# Mutating a minibinder against a SnoaL-like domain

The target, a SnoaL-like domain-containing protein from Massarineae, poses a problem of mixed chemistry. Its largely helical site places nonpolar side chains among acidic, basic and other polar groups, so a binder must cover the greasy surface while compensating the polar atoms it takes out of water. All structures and outcomes here are computed predictions, and none comes from an experiment.

Target sequence: MEKKESARLRTARAWIDVFTTLDPSPLHAILSPTYQQTYGPNTLASIGIGPYDKAGFIAYVSNLSNRMTSFIVTVDEIIDSESSNAVCAWTNTDARFRKEVTDGETWEYRGQSLLMFWFDGEGRIERCMEVVDSKKTLDELLPLFAKAKVNWEGVGE

Starting binder, 66 residues: GKKFRLRDLSPEEWAVVLRYAAFLYKAYKERAERNGKSDAEADAQFLQDDPEAYAAYIYYVLRKNQ

Predicted structure:
């Protein structure tokens, strides 16, 4: 008996797998021209995390590699909804930073996210919403991102 | 021109913006110290690299101290 995944599931997994290498190349084919990436909870919008259109999201992912070696997303649960033409994934994230930005420290961050994907009529992702753990993001990840950004800007000085 | 856009944020939105700006400021100070640079040079670098975040941080300091 052969297990079969829907095209929706395969496409959602392809989106998720991009974060292992932070190479956005696969996104060109799997994202709708009208793609929108948003983040929740609402309080995170105020710090400029999204929304992104297709080009903006591809640029965002590419830019992460300046500070990070990976932002691995591991799927704990995934639900394929044929009736809604949607996929929902409960995930864990593991942020790994480049040595150039950690200032000799050991940085570790693990988080959780709920991902919602909606698909267009051609099977491409037209919208993604990522809902994150806002407390852990603001208390733990945000200071690391800020320090990494500033340190990366200073590389080569 | 007033900084009208900054004044349109809700208190919750302001709290998040100010936390991030404060993290950035701390990072610029630490980088300057590692490189033998002054506090004034750290401020100049922050303003040069991220003027909106610098303005938000200065607004926070002025509000907190007034």
């Amino acid at each position: 008996m052969e297990k079969k995944e829907s095209a929706r599931l395969r496409t959602a997994r392809a989106w998720i797998d991009v974060f292992t290498t932070l190479d956005p190349s696969p996104l060109h084919a799997i994202l709708s021209p009208t793609y929108q990436q948003t983040y929740g909870p609402n309080t995170l919008a105020s710090i400029g995390i999204g929304p992104y259109d297709k080009a903006g999201f591809i640029a965002y992912v590419s830019n992460l590699s300046n500070r990070m070696t990976s932002f691995i997303v591991t799927v704990d649960e995934i639900i394929d909804s044929e009736s809604s033409n949607a996929v929902c994934a409960w995930t864990n994230t593991d942020a790994r930073f480049r040595k150039e930005v950690t200032d000799g420290e050991t940085w570790e961050y693990r988080g959780q996210s709920l991902l919602m994907f909606w698909f267009d009529g051609e099977g491409r992702i037209e919208r993604c919403m990522e809902v994150v753990d806002s407390k852990k993001t603001l208390d733990e990840l945000l200071p690391l991102f800020a320090k990494a950004k500033v340190n990366w800007e200073g590389v080569g000085e | 021109g007033k900084k009208f856009r900054l004044r349109d944020l809700s208190p919750e939105e302001w709290a998040v913006v100010l936390r991030y700006a404060a993290f950035l400021y701390k990072a610029y100070k630490e980088r300057a110290e590692r490189n033998g640079k002054s506090d004034a040079e750290a401020d100049a670098q922050f303003l040069q690299d991220d003027p909106e975040a610098y303005a938000a941080y200065i607004y926070y300091v002025l509000r907190k101290n007034q």

The binder's first helix lies along the site. Its V16, Y20, F23, L24, A27 and Y28 cover a strip that includes target I47, L138, L142, P143, A146 and V150. Binder R19, E30, R31 and R34 form salt bridges with target D139, K147, E157 and D103, respectively. Each design is made from, and compared with, the best sequence so far, called the parent sequence.

## Design 1: E13→K/Y20→K/E30→L

E13→K/Y20→K/E30→L is a far poorer predicted binder. In the parent sequence, E13 touches target S46, Y20 covers target L142 and A146, and E30 pairs with target K147. The variant cannot be placed reliably. A lysine charge against nonpolar surface is a plausible cost, but the three effects cannot be separated.

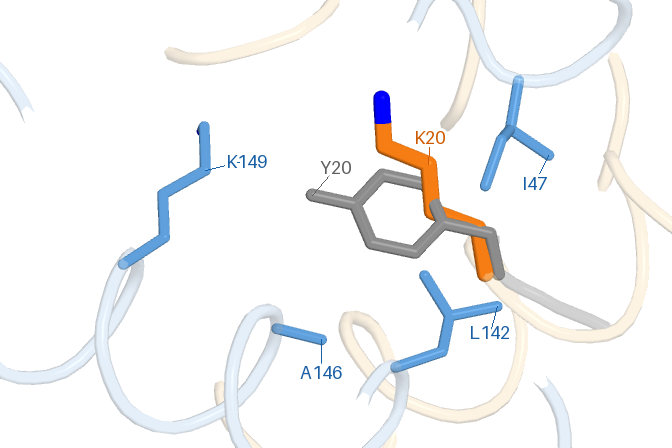
Y20→K overlaid on the parent's pose, with the old side chain gray, the new one orange, and target I47, L142, A146 and K149 blue. Each close-up shows one of several predicted models, with close polar atoms joined by dashes; the description keeps to bonds found in a majority of the models.

## Design 2: R31→Y

With R31→Y, predicted binding is weaker. The arginine lies against target V150 and G154, hydrogen-bonds to the V150 backbone and pairs with target E157. Tyrosine cannot supply that salt bridge, a possible explanation, although its own contacts are uncertain.

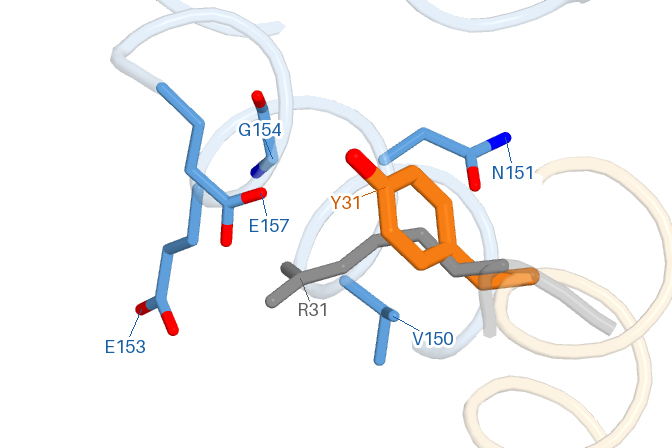
R31→Y beside target V150, G154 and E157.

## Design 3: E13→I/F23→L/Y28→N

E13→I/F23→L/Y28→N is predicted to be very damaging. Besides altering the neighbor of target S46, it removes two binder rings: F23, which covers target L142 and P143, and Y28, which meets target V150 and hydrogen-bonds to target E153. Smaller side chains may leave this strip poorly covered, but there is no dependable pose to check.

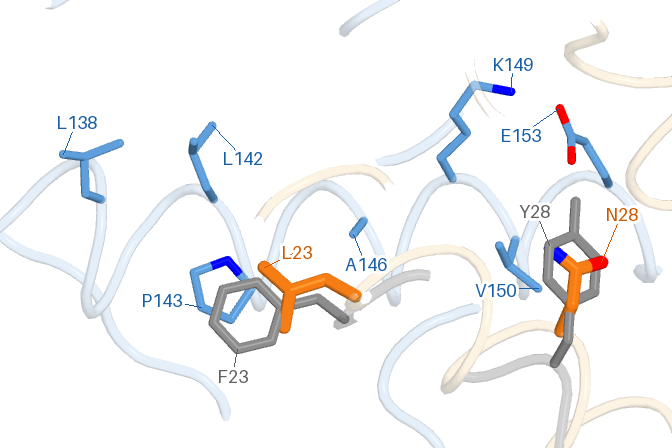
F23→L and Y28→N with target L142, P143, V150 and E153.

## Design 4: A27→F/E30→W/D49→Y

A27→F/E30→W/D49→Y is predicted to bind much more weakly. Binder A27 fits against target K147 and V150, E30 pairs with that lysine, and D49 sits near target E153. The new arrangement is unresolved. Crowding at position 27 and the missing charge at 30 could both contribute.

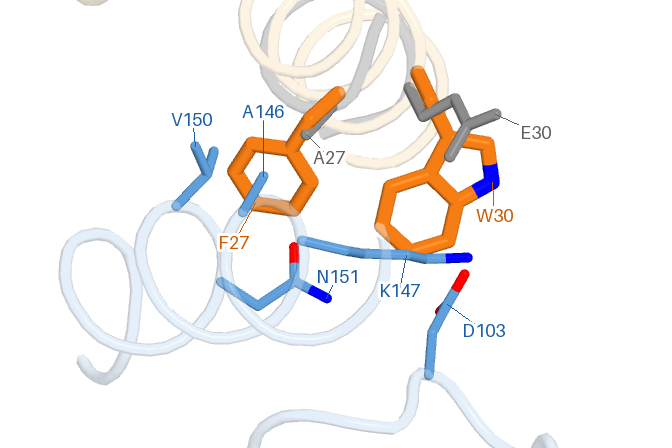
A27→F and E30→W overlaid on the parent's pose, near target K147, V150 and N151.

## Design 5: E12→K/F23→I/E41→A

E12→K/F23→I/E41→A gives a poorer predicted binder. Binder E12 touches target T43, while E41 has no consistent partner. Isoleucine, branched close to the backbone, may cover target L142 and P143 less well than F23 does, though the companion mutations and an uncertain pose leave the cause open.

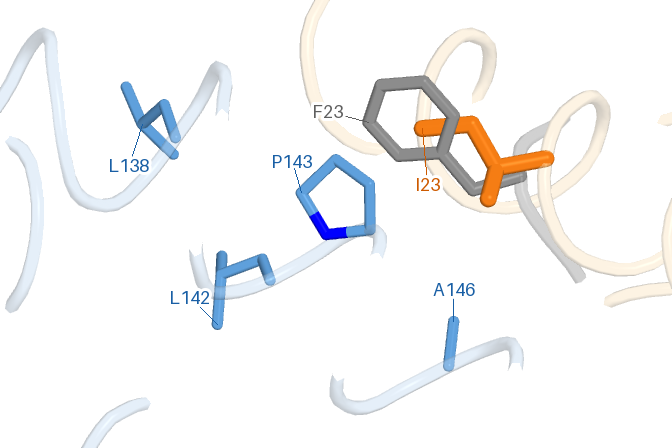
F23→I among target L138, L142, P143 and A146.

## Design 6: V17→A

V17→A is predicted to be tolerated, with little change, and the starting binder remains the parent sequence. Valine rests on target S46, whereas alanine only grazes S46 and I47. Binder E13 and V16 also lose their contacts with this loop, which suggests that such packing contributes little at this stage.

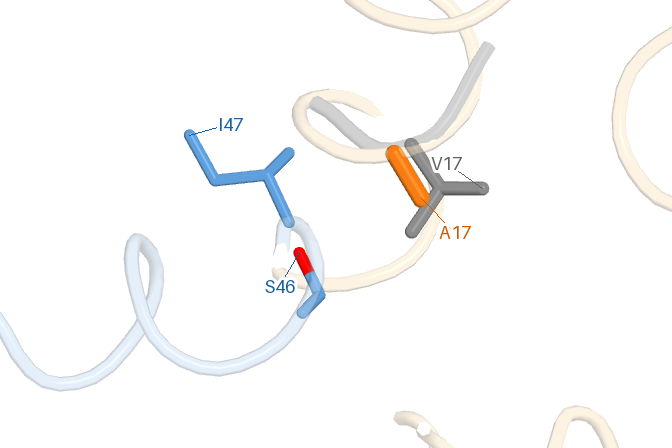
V17→A next to target S46 and I47.

## Design 7: E13→Q/F23→Y/Q45→R

E13→Q/F23→Y/Q45→R is predicted to bind more tightly and becomes the parent sequence. Binder Y23 keeps the ring contact with target L142 and P143 and adds a hydrogen bond to the backbone of target L138. Binder Q13 gains a backbone hydrogen bond with target S46, and R45, on the binder's second helix, pairs with target E157. Any of these additions could account for the gain.

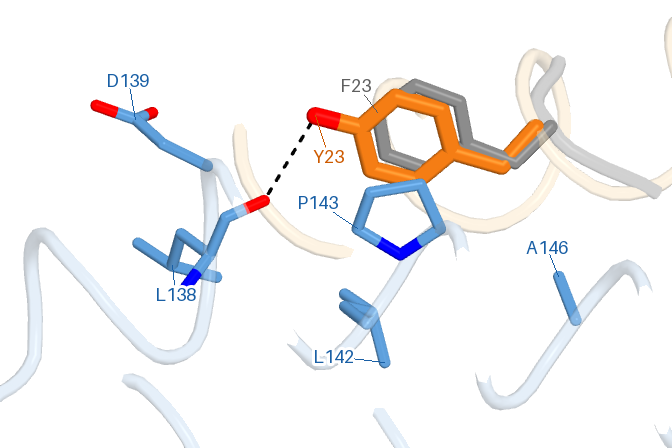
F23→Y with target L138, L142 and P143.

## Design 8: R31→Y

In this background, R31→Y leaves predicted binding about the same and is not kept. Here R31 has no salt bridge to lose, since binder R45 engages target E157. Tyrosine lies against target V150, N151 and G154, and a hydrogen bond to the G154 backbone replaces the one to V150. New bonds from binder R45 to target V150 and E153 may offset contacts lost by binder Y20 and E30.

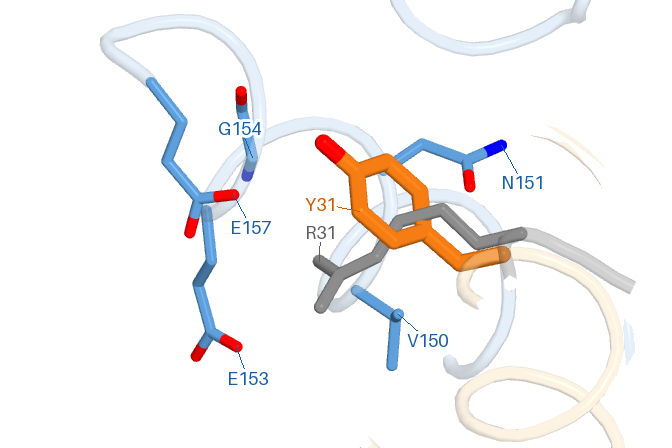
R31→Y among target V150, N151, G154 and E157.

## Design 9: R19→F

Predicted binding is far weaker with R19→F. Both side chains touch target L138, but only arginine forms a salt bridge with target D139. Binder Y20 also loses contact with target I47. The likely lesson is that this position needs charge as well as nonpolar contact, and arginine offers both.

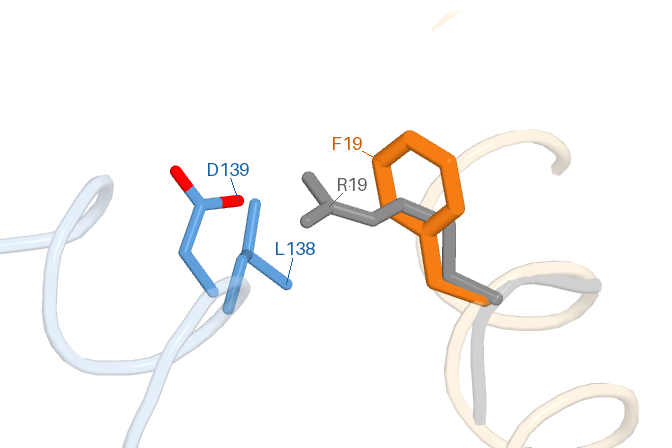
R19→F beside target L138 and D139.

## Design 10: Q13→E/R45→Q/D49→N

Q13→E/R45→Q/D49→N is predicted to be roughly neutral, so the parent sequence stays. The hydrogen bond from binder position 13 to target S46 disappears, as does the salt bridge from binder position 45 to target E157. Binder N49 still touches target E153, now without a like charge. Relief of that repulsion may balance the losses, or all three effects may be small.

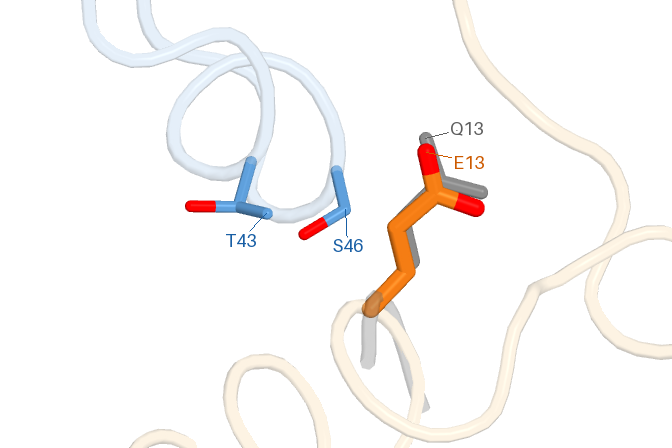
Q13→E near target T43 and S46.

## Design 11: D49→F

D49→F is a better predicted binder and is carried forward. Aspartate holds a negative charge close to target E153, whereas phenylalanine meets the same residue with a broad, uncharged face. Less repulsion and better packing probably contribute. Nearby, binder R45 gains a hydrogen bond to the backbone of target E153, while R31 loses its own to target V150.

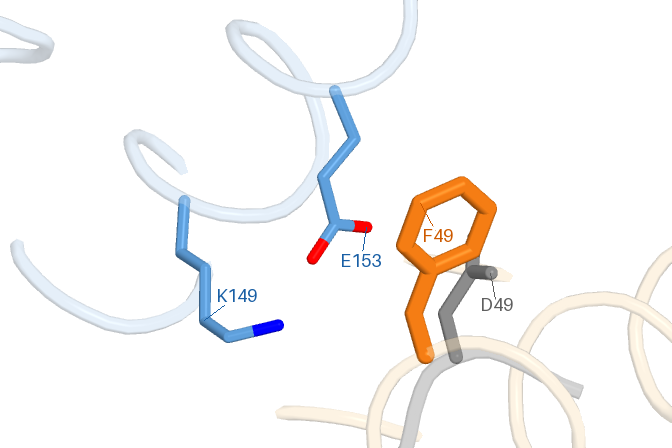
D49→F with target K149 and E153.

## Design 12: Y20→L/Y23→V/A27→I

Y20→L/Y23→V/A27→I is predicted to be severely damaging. The binder's two tyrosines cover target I47, L142, P143 and A146, with Y23 also bonding to target L138, while A27 fits against target K147 and V150. No trustworthy pose emerges. All the replacements are nonpolar, so hydrophobicity alone appears insufficient for this strip.

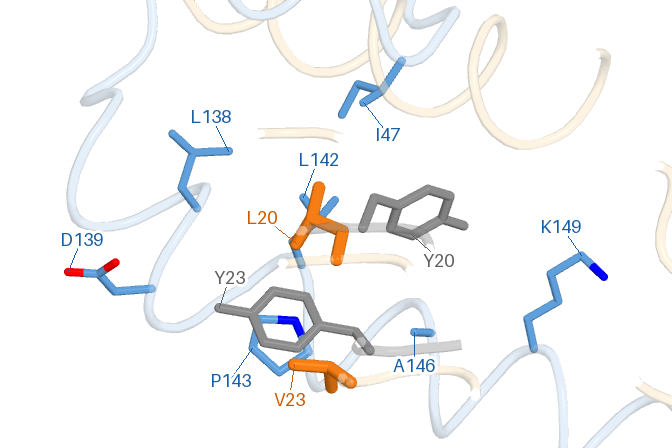
Y20→L and Y23→V overlaid on the parent's pose, with target I47, L138, L142, P143 and A146.

## Design 13: Y23→R

Y23→R is predicted to bind far more weakly. It removes the ring over target L142 and P143, along with the hydroxyl available to the backbone of target L138. Arginine's placement is uncertain, but a flexible, charged side chain is probably a poor match for this nonpolar patch.

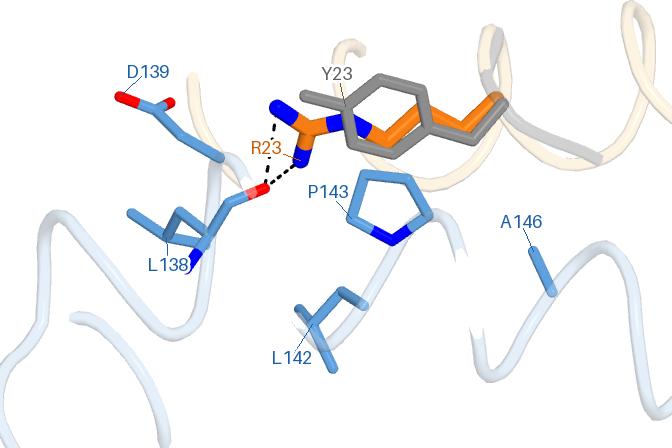
Y23→R among target L138, D139, L142 and P143.

## Design 14: K2→I/F4→L/L62→A

K2→I/F4→L/L62→A is predicted to be advantageous and becomes the parent sequence. Binder K2 and F4 only brush the target, but I2 and L4 both settle against target I47. Backbone-to-backbone hydrogen bonds now join binder K3 to target I47 and G48, and binder R5 to target S46. This docking of the N-terminal loop plausibly explains the gain. Binder position 62 has no steady contact before or after, although an indirect effect remains possible.

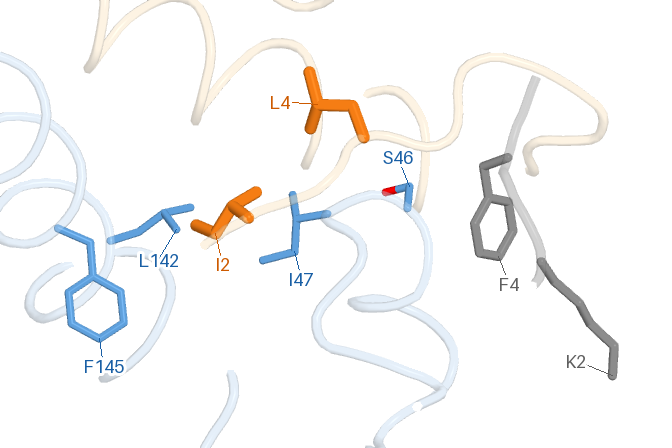
K2→I and F4→L, with the old binder overlaid on the new pose, near target S46, I47, L142 and F145.

## Design 15: Q13→Y/L24→W/R31→N

Q13→Y/L24→W/R31→N is a much poorer predicted binder. Binder W24 reaches beyond target A146 to K149 and V150, and Y13 touches target N42, T43 and S46, but without glutamine's hydrogen bonds. Binder N31 trades the salt bridge with target E157 for a hydrogen bond to target N151, and the N-terminal backbone pairing is lost. The added packing apparently cannot repay these polar losses.

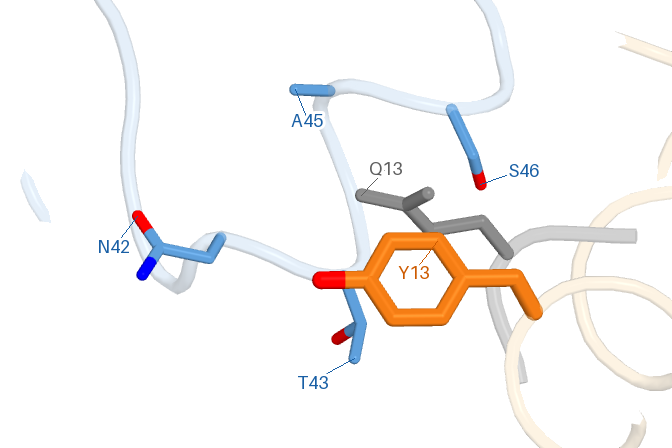
Q13→Y beside target N42, T43, A45 and S46.

## Design 16: R31→Y

On this parent sequence, R31→Y weakens predicted binding. Here arginine pairs with target E157, while tyrosine only rests against target V150 and G154, and packing also shifts around target L44 to I47. The mutation is predicted to be damaging in both backgrounds where R31 has this salt bridge and tolerated where it does not, which suggests that the ion pair is what matters.

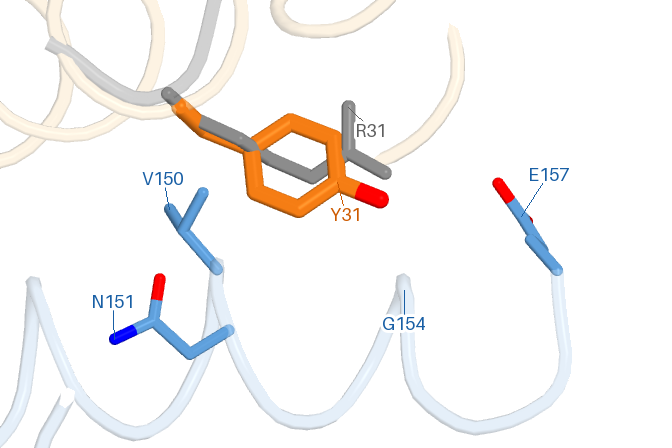
R31→Y near target V150, N151, G154 and E157.

## Design 17: L4→F/Q13→E/F49→N

Predicted binding is weaker for L4→F/Q13→E/F49→N. Binder F4 still meets target I47, and N49 hydrogen-bonds to target E153. However, E13 lacks glutamine's hydrogen bonds with target N42 and S46, and binder R5 and L9 lose their hold on S46. A looser grip on that loop may be responsible, as may removal of the ring at binder position 49.

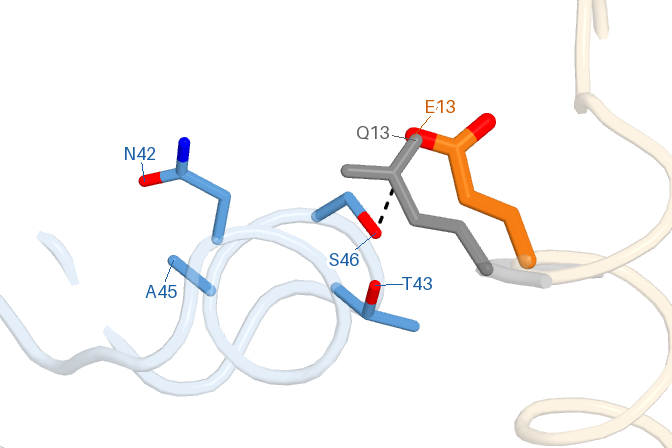
Q13→E with target N42, T43, A45 and S46.

## The resulting binder

The best design overall is design 14: GIKLRLRDLSPEQWAVVLRYAAYLYKAYKERAERNGKSDAEADARFLQFDPEAYAAYIYYVARKNQ

It carries K2→I/F4→L/E13→Q/F23→Y/Q45→R/D49→F/L62→A. It is a far better predicted binder than the start, and its interface is modelled with confidence.

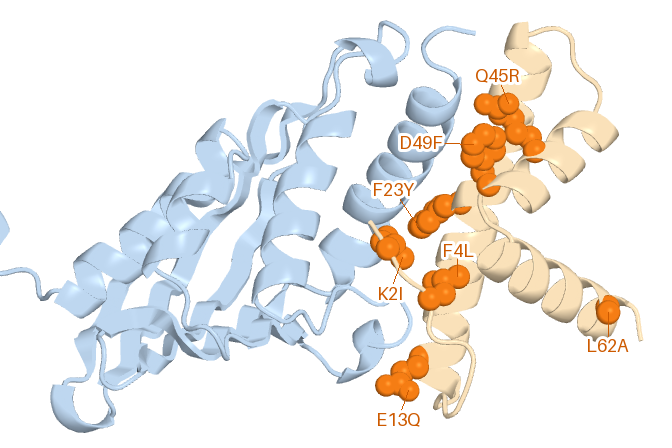
The whole final complex, with the target pale blue, the binder pale orange and side chains that differ from the start as orange spheres.

## What this target wants from a binder

The predictions favor a helix shaped to the nonpolar strip from target L138 to V150, with aromatic residues at binder positions 20, 23 and 28 and a small one at 27. Tyrosine suits position 23 because it combines packing with a hydrogen bond to the target backbone. The preferences at 20, 27 and 28 are less certain, since they rest on combined mutations.

Around that strip, the predictions favor arginines facing the target's acids, most clearly binder R19 opposite target D139, and R31 when it pairs with target E157. Binder R34 and R45 make similar pairs, though neither is tested alone. Beside target E153, phenylalanine is preferred to aspartate at binder position 49. Along target N42 to G48, the favored arrangement has aliphatic residues at binder positions 2 and 4, glutamine at 13, and a paired N-terminal backbone.

The changes to avoid are those that put charge on the nonpolar strip, strip away its aromatic cover, remove the salt bridges of binder R19 or R31, or add bulk at the expense of hydrogen bonds.